# Design review: a minibinder for a bacterial ABC transporter ATP-binding protein

The surface covered by this binder combined hydrophobic loop and helix residues with a polar, partly charged rim. It belongs to the ATP-binding protein of a bacterial branched-chain amino acid ABC transporter. All structures and binding outcomes here were predicted from modeled interfaces, not measured.

Target sequence: MTQTILDIQNIRVRYAGLPVIHGLSMNVDRAETVCVVGSNGAGKSTLLKAIMASQRTFEGKILFKGNEIHRLQTEDIVKLGIIYVPEEKMLFGPLSVEENLVLGAYVLEDKRRVQHNLEFVYTLFPRLKERRTQAASTLSGGEQQMVAIGRGLMSNPEILMLDEPSLGLAPILVDEVLDTVGRLKKEGITILLVEQNVREALGLADRGYVMQTGKIVAEGSGKELLDSDLFRSAFLGI

Starting binder, 80 residues: GKEIKTDKKLSQEEFFEIIAKEARKYQKENGKVTRENSKEVAKKILKRVKEKYPNNPEIFEKLEKYFLPKLGLAIYLLLK

In silico complex, binder last:
């Protein structure tokens, strides 16, 4: 019933001359929330950078809506509607919350579309609406992460890729950010989530991939992976 | 005076404050930054900052790949 939107076929990637991804395959279906979980150094960010064509694959293919994208320029990937939200928030601090959100709509020429998307973002993030005229630099880290995610939504992306959005946040802010991802999922947004918070990410996602040392070592629904006694013992320390 | 090259490592916050300062200087020296010219202005400003703070390759790489398309609009919004 679901349609594959992103299909990664046996890719191999180097970073600084060292192999990091060692023949990795996975896919994401339209309107699906897929997570990739694993420890720091497993290659999760390199995977996202390979999708964005900012790290070249030297073997394999990446297909988006059936078309090869792994040899395109990063700006062309963005124009296809693949949006990367990096773990660094990259907010322009002197601008307001609303002005930072509007930066995500730079590709849109229709002001009515920009306003429509902005209202959608404020529906998802009421706290950002309350603070919309406030300088982005004055927000908490969790609020800044919400602005970064909201900015990513402003182009109405085909797929939103989140690179460890909960990293470095206090526990209550982690919950807040991941609850936000849950709201995006309920809206039918296609999400690729990279996380170190294995239990929380798997509990949220439709499907998960466990990445270890540049390879996928387990795959299943979030529920199946969380319910597996062997997986829980081996990867969650429960 | 003339711009002085430094070895200073920039935080992301410092980097964007410096870009804002350079954008205001650019407009004072070269005339109004418009929506239409803002992307070209952003490239010029980024080049100046990169030359002044050369020991920051990681942040410049990320900016050029992920933020540069937005930077023109950000500068326009800052200056209007």
């Amino acid at each position: 019933m679901t349609q594959t939107i992103l299909d990664i076929q046996n890719i191999r990637v180097r970073y600084a001359g060292l192999p990091v991804i060692h023949g990795l395959s996975m896919n994401v279906d339209r309107a699906e929330t897929v997570c990739v979980v694993g420890s720091n150094g497993a290659g999760k960010s390199t995977l996202l950078k390979a999708i964005m064509a900012s790290q070249r694959t030297f073997e394999g293919k990446i297909l988006f809506k059936g078309n090869e994208i792994h040899r395109l320029q990063t700006e062309d990937i963005v124009k296809l509607g693949i949006i990367y939200v990096p773990e660094e928030k990259m907010l322009f601090g002197p601008l307001s919350v609303e002005e930072n959100l509007v930066l995500g709509a730079y590709v849109l020429e229709d002001k009515r579309r920009v306003q429509h998307n902005l209202e959608f973002v404020y529906t998802l993030f009421p706290r950002l609406k309350e603070r919309r005229t406030q300088a982005a630099s004055t927000l908490s880290g969790g609020e800044q992460q919400m602005v970064a995610i909201g900015r990513g939504l402003m182009s109405n992306p085909e797929i939103l890729m989140l690179d460890e959005p909960s990293l470095g946040l206090a526990p209550i802010l982690v919950d807040e950010v991941l609850d936000t991802v849950g709201r995006l999922k309920k809206e039918g947004i296609t999400i690729l989530l990279v996380e170190q918070n294995v239990r929380e990410a798997l509990g949220l996602a439709d499907r998960g991939y466990v990445m270890q040392t540049g390879k996928i070592v387990a795959e299943g629904s979030g529920k199946e992976l969380l319910d597996s006694d062997l997986f829980r013992s081996a990867f969650l320390g429960i | 005076g003339k711009e002085i090259k430094t070895d200073k490592k920039l935080s992301q916050e410092e980097f964007f404050e410096i870009i804002a300062k350079e954008a205001r200087k650019y407009q004072k020296e070269n005339g109004k930054v418009t929506r239409e010219n803002s992307k070209e202005v952003a490239k010029k400003i980024l080049k100046r900052v990169k030359e002044k703070y050369p020991n920051n390759p990681e942040i410049f790489e990320k900016l050029e790949k992920y933020f540069l398309p937005k930077l023109g609009l950000a500068i326009y919004l800052l200056l209007k």

Initially, binder helix 1 lay against target Met90, Leu91 and Phe92, while helix 3 stretched from target Ser54, Tyr84 and Glu88 to Leu95, Leu103 and Tyr106. Each round made replacements in the parent sequence, meaning the best binder so far, and was compared with it.

## Round 1: positions 66 and 77

Alanine in place of Tyr66 and phenylalanine in place of Leu77 came out far behind in the prediction. Alanine gave up a hydrogen bond to target Ser54 and contact with Tyr84, a likely cost. Farther along helix 3, phenylalanine kept target Leu95 and exchanged Glu99 for Val102 and Leu103.

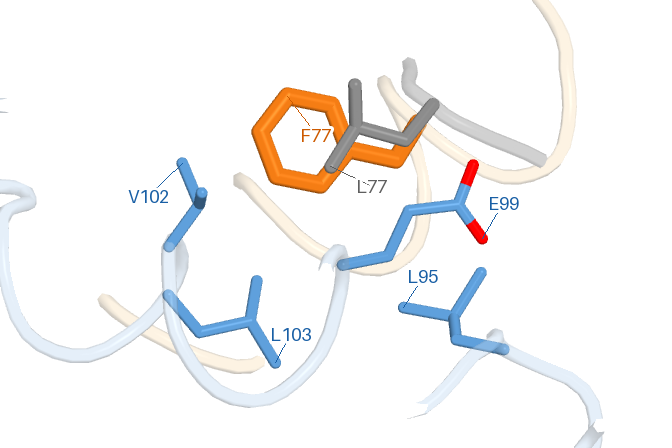
Phenylalanine (orange) in place of binder Leu77 (gray), with target Leu95, Glu99, Val102 and Leu103 in blue. Only one of the repeated predictions is pictured each time, with dashes for its possible hydrogen bonds; the description keeps to bonds found in a majority of the models.

## Round 2: positions 17, 73 and 78

Valine in place of Glu17, isoleucine in place of Leu73 and proline in place of Leu78 were expected to hurt greatly. Binder position 17 had been peripheral, and isoleucine retained target Leu103 and Tyr106. Proline seemed the likeliest cause, since it lost target Leu95 and can distort a helix.

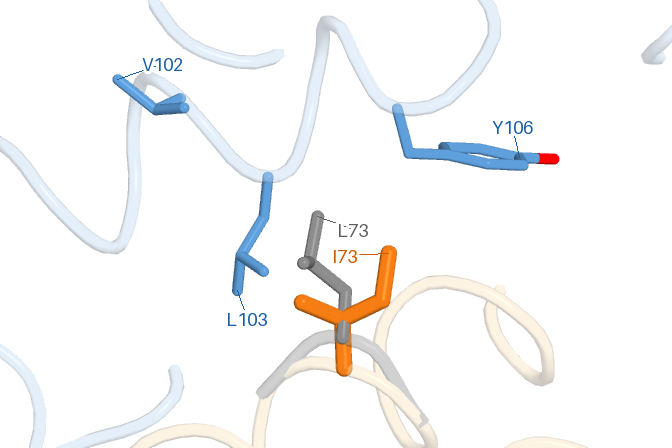
Isoleucine in place of binder Leu73, beside target Val102, Leu103 and Tyr106.

## Round 3: positions 70 and 77

Serine in place of Lys70 and valine in place of Leu77 finished about level in silico. Serine lost target Tyr106 and Arg151 but met Phe92 and hydrogen-bonded to the Leu103 backbone, while valine held only target Glu99. Gains and losses may have canceled, and the parent sequence stayed.

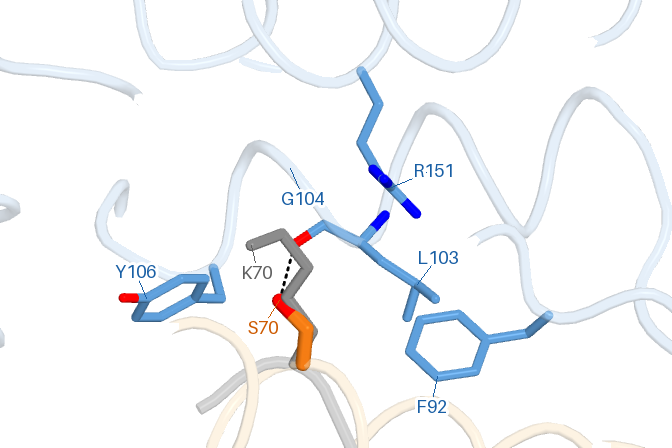
Serine in place of binder Lys70, with target Phe92, Leu103, Tyr106 and Arg151.

## Round 4: positions 20 and 66

With leucine in place of Ala20 and tryptophan in place of Tyr66, the design was predicted to bind more weakly. Tryptophan added target Lys49 and Thr74 but lacked tyrosine's hydrogen bond to Ser54. On helix 1, binder positions 19 and 20 both lost target Phe92, suggesting that the added bulk fitted poorly.

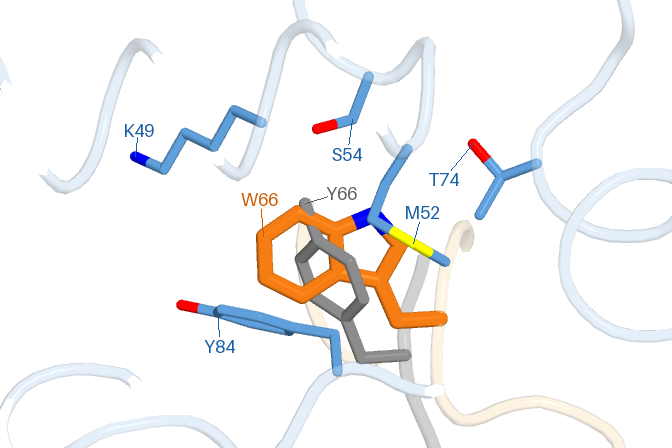
Tryptophan in place of binder Tyr66, with target Lys49, Ser54, Thr74 and Tyr84.

## Round 5: positions 16, 63 and 73

Arginine in place of Phe16, alanine in place of Leu63 and phenylalanine in place of Leu73 underperformed heavily in silico. Binder positions 16 and 63 both lost target Met90, while the new ring added target Val102. Arginine hydrogen-bonded to the target Leu91 backbone, but its charge may have been costly beside a hydrophobic loop.

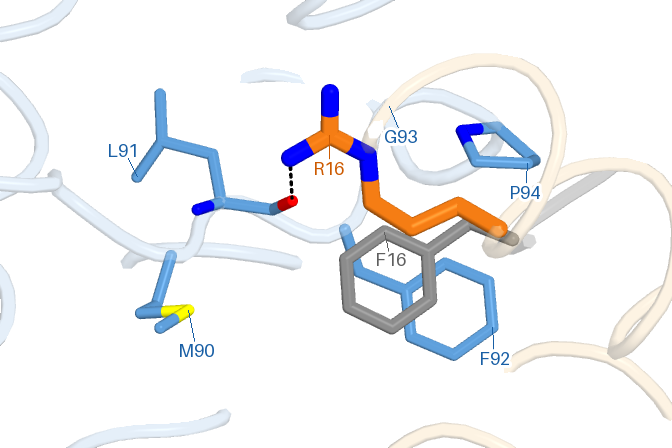
Arginine in place of binder Phe16, beside target Met90, Leu91 and Phe92.

## Round 6: positions 35, 73 and 77

A much weaker binder was expected from histidine in place of Arg35, methionine in place of Leu73 and histidine in place of Leu77. The arginine, on helix 2, had only grazed target Tyr106. The leucines had covered target Leu95, Glu99, Leu103 and Tyr106, whereas their replacements merely brushed Leu103, probably the greater loss.

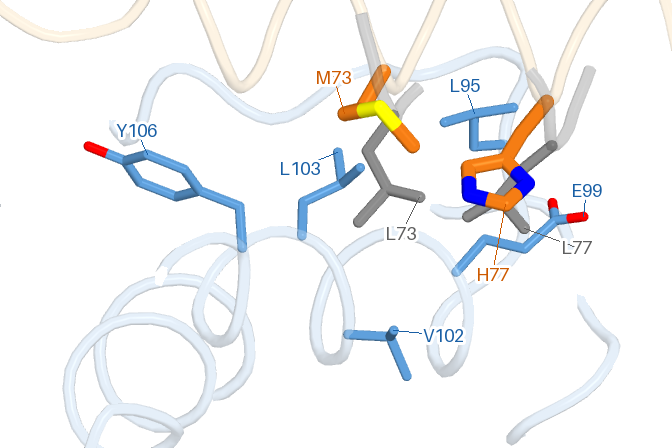
Methionine and histidine in place of binder Leu73 and Leu77, with target Leu95, Glu99, Leu103 and Tyr106.

## Round 7: positions 16, 20 and 63

Tyrosine in place of Phe16, aspartate in place of Ala20 and phenylalanine in place of Leu63 came out behind in the prediction. Tyrosine traded target Met90 for a hydrogen bond to the Leu91 backbone. Phenylalanine gained target Phe92, but aspartate lost it and perhaps left an unfavorable charge near that nonpolar ring.

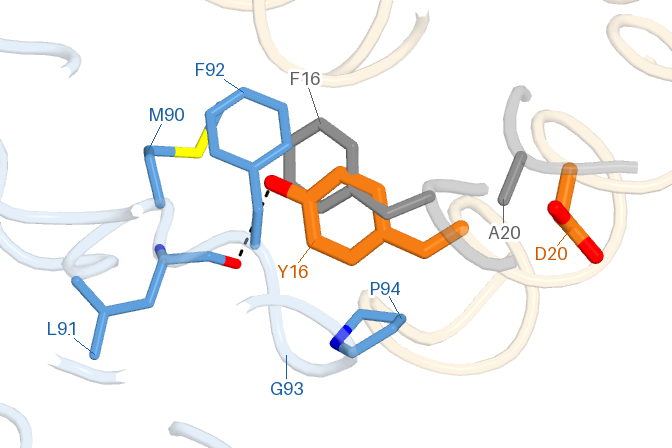
Tyrosine and aspartate in place of binder Phe16 and Ala20, beside target Met90, Leu91 and Phe92.

## Round 8: positions 63, 67 and 78

Phenylalanine in place of Leu63, leucine in place of Phe67 and threonine in place of Leu78 were expected to hurt substantially. Binder position 67 kept target Met90 but lost Phe92 and Leu103, and threonine scarcely reached target Leu95. The new ring at binder position 63 met target Phe92, apparently without compensating.

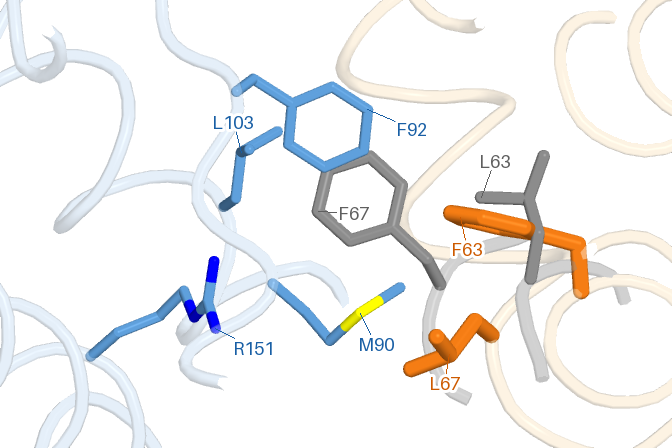
Leucine and phenylalanine in place of binder Phe67 and Leu63, with target Met90, Phe92 and Leu103.

## Round 9: positions 16 and 70

Methionine in place of Phe16 and leucine in place of Lys70 outperformed the parent sequence in silico. Methionine touched only target Phe92. Leucine kept lysine's target partners, Leu103, Tyr106 and Arg151, plausibly benefiting from having no positive charge beside that arginine. Binder Lys39 and Glu61 also gained salt bridges to target Glu75 and Lys49, respectively. Both replacements were carried forward.

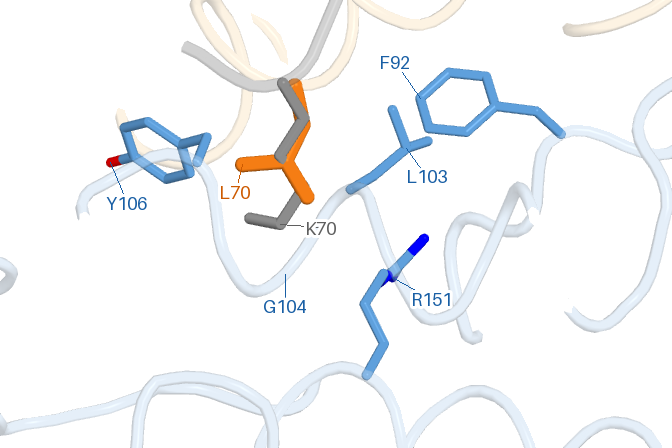
Leucine in place of binder Lys70, with target Leu103, Tyr106 and Arg151.

## Round 10: positions 58 and 67

With leucine in place of Glu58 and alanine in place of Phe67, the design was predicted to bind far more weakly. Leucine removed a negative charge near target Glu88, which should have eased repulsion. Alanine, however, lost the ring's hold on target Pro86 and Met90, probably leaving a central gap.

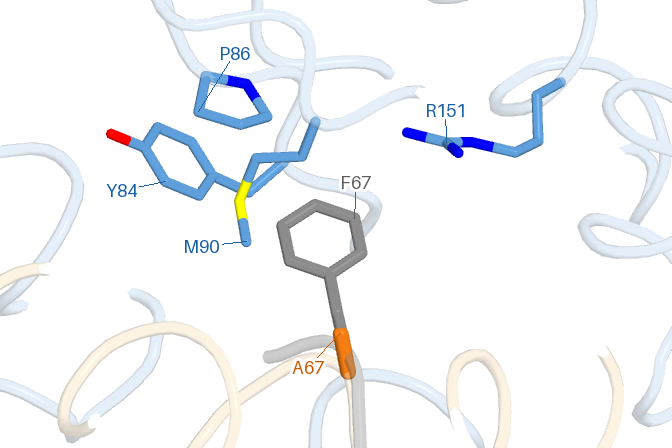
Alanine in place of binder Phe67, facing target Pro86 and Met90.

## Round 11: positions 39 and 67

Arginine in place of Lys39 and alanine in place of Phe67 fell far behind in the prediction. Arginine preserved the salt bridge from helix 2 to target Glu75, while alanine again lost target Pro86 and Met90. With so conservative a companion replacement, the missing ring became the strongest explanation for both rounds.

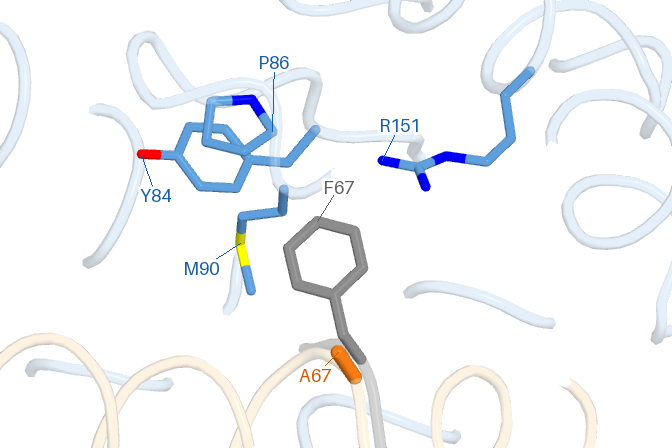
Alanine in place of binder Phe67, with target Tyr84, Pro86, Met90 and Arg151.

## Round 12: positions 12, 62 and 71

Aspartate in place of Gln12, leucine in place of Lys62 and isoleucine in place of Leu71 were expected to make a stronger binder. Aspartate hydrogen-bonded to the target backbone at Lys89 and Met90, where glutamine had used Leu91. Leucine gave up a salt bridge to target Glu88 but lay against Tyr84, Pro86 and Met90. Isoleucine lost target Phe92, so the backbone bonds or nonpolar fit seemed likelier benefits. This became the parent sequence.

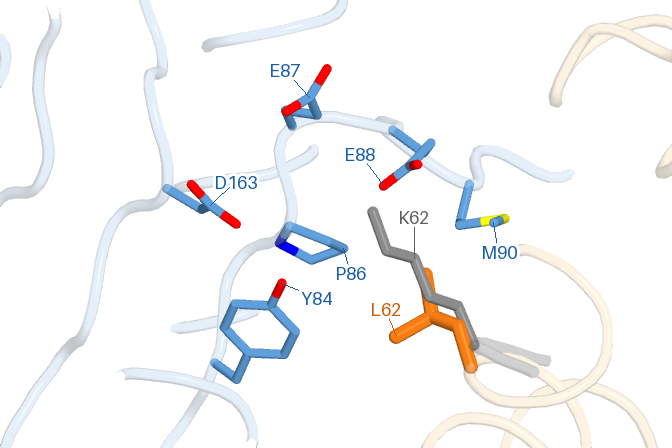
Leucine in place of binder Lys62, with target Tyr84, Pro86, Glu88 and Met90.

## Round 13: positions 13 and 67

Isoleucine in place of Glu13 and tyrosine in place of Phe67 underperformed in silico. Isoleucine made fuller contact with target Gln144, and tyrosine retained target Pro86 and Met90, so these contacts did not explain the result. Burying a hydroxyl may have been costly, and binder Leu73 and Leu78 also lost target Leu103 and Leu95, respectively.

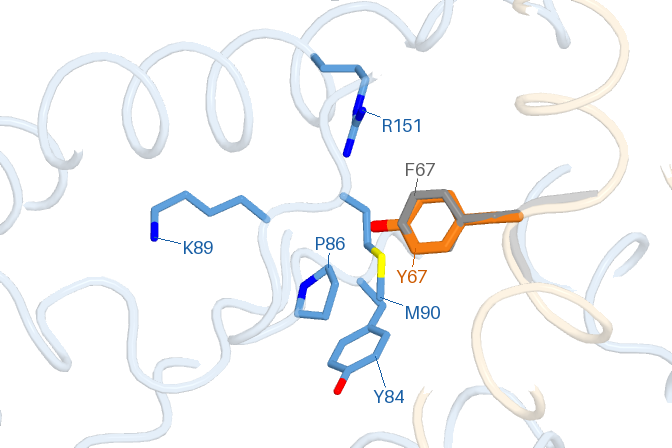
Tyrosine in place of binder Phe67, near target Tyr84, Pro86 and Met90.

## Round 14: positions 63 and 74

With alanine in place of Leu63 and glycine in place of Ala74, the design was predicted to bind more tightly. Alanine only skimmed target Met90, and glycine loosened contact with target Phe92 and Leu103. Smaller residues may have let neighbors settle closer, since binder Phe15, Ile75 and Leu78 gained target Met90, Phe92 and Pro94, respectively. Both replacements were kept.

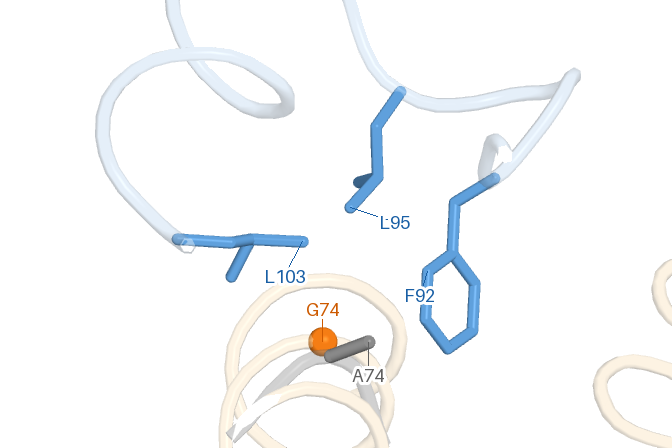
Glycine in place of binder Ala74, with target Phe92, Leu95 and Leu103.

## Round 15: positions 13, 61 and 69

Aspartate in place of Glu13, arginine in place of Glu61 and glutamate in place of Pro69 left the prediction essentially unchanged. Aspartate stayed marginal, arginine lost a salt bridge to target Lys49 and a hydrogen bond to Gln55, and glutamate kept target Tyr106 while approaching the like-charged Glu75. These rim interactions apparently counted for little. The parent sequence was retained.

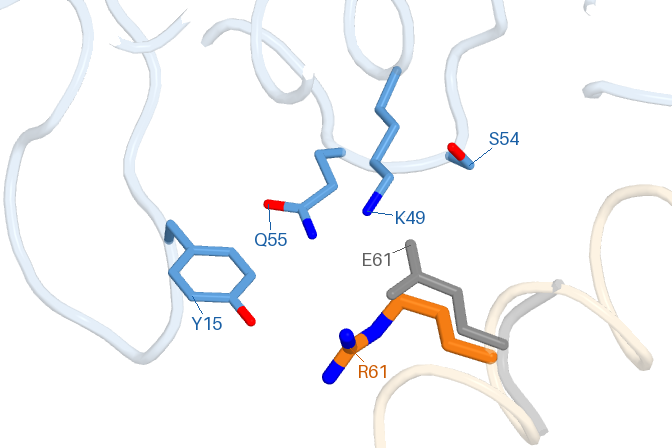
Arginine in place of binder Glu61, with target Tyr15, Lys49, Ser54 and Gln55.

## The resulting design

The best design came from round 14 and far outperformed the start in silico. It carried Asp12, Met16, Leu62, Ala63, Leu70, Ile71 and Gly74.

Final sequence: GKEIKTDKKLSDEEFMEIIAKEARKYQKENGKVTRENSKEVAKKILKRVKEKYPNNPEIFELAEKYFLPLIGLGIYLLLK

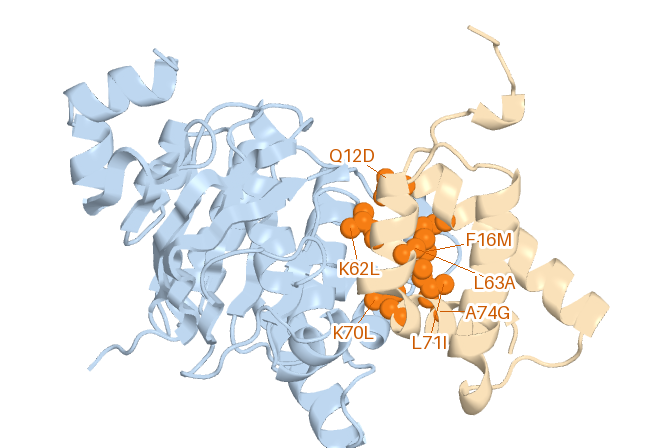
The final complex, with the target pale blue, the binder pale orange and side chains that differ from the start as orange spheres.

## What this target wants

No replacement was tested alone, so individual preferences are inferences. The predictions favored a nonpolar binder face: Phe67 against target Pro86 and Met90, Leu62 beside it, Leu70 against target Leu103, Tyr106 and Arg151, and Met16 on the target Phe92 loop. They also favored binder leucines at 73, 77 and 78, although valine at 77 was tolerated, and small residues at 63 and 74 together. Favored polar anchors were binder Tyr66, bonded to target Ser54, and binder Asp12, bonded to the target Lys89 and Met90 backbone.

On the binder, the predictions argued against shrinking or hydroxylating Phe67, replacing Tyr66, enlarging Ala20, putting arginine or tyrosine at 16, and putting proline or threonine at 78.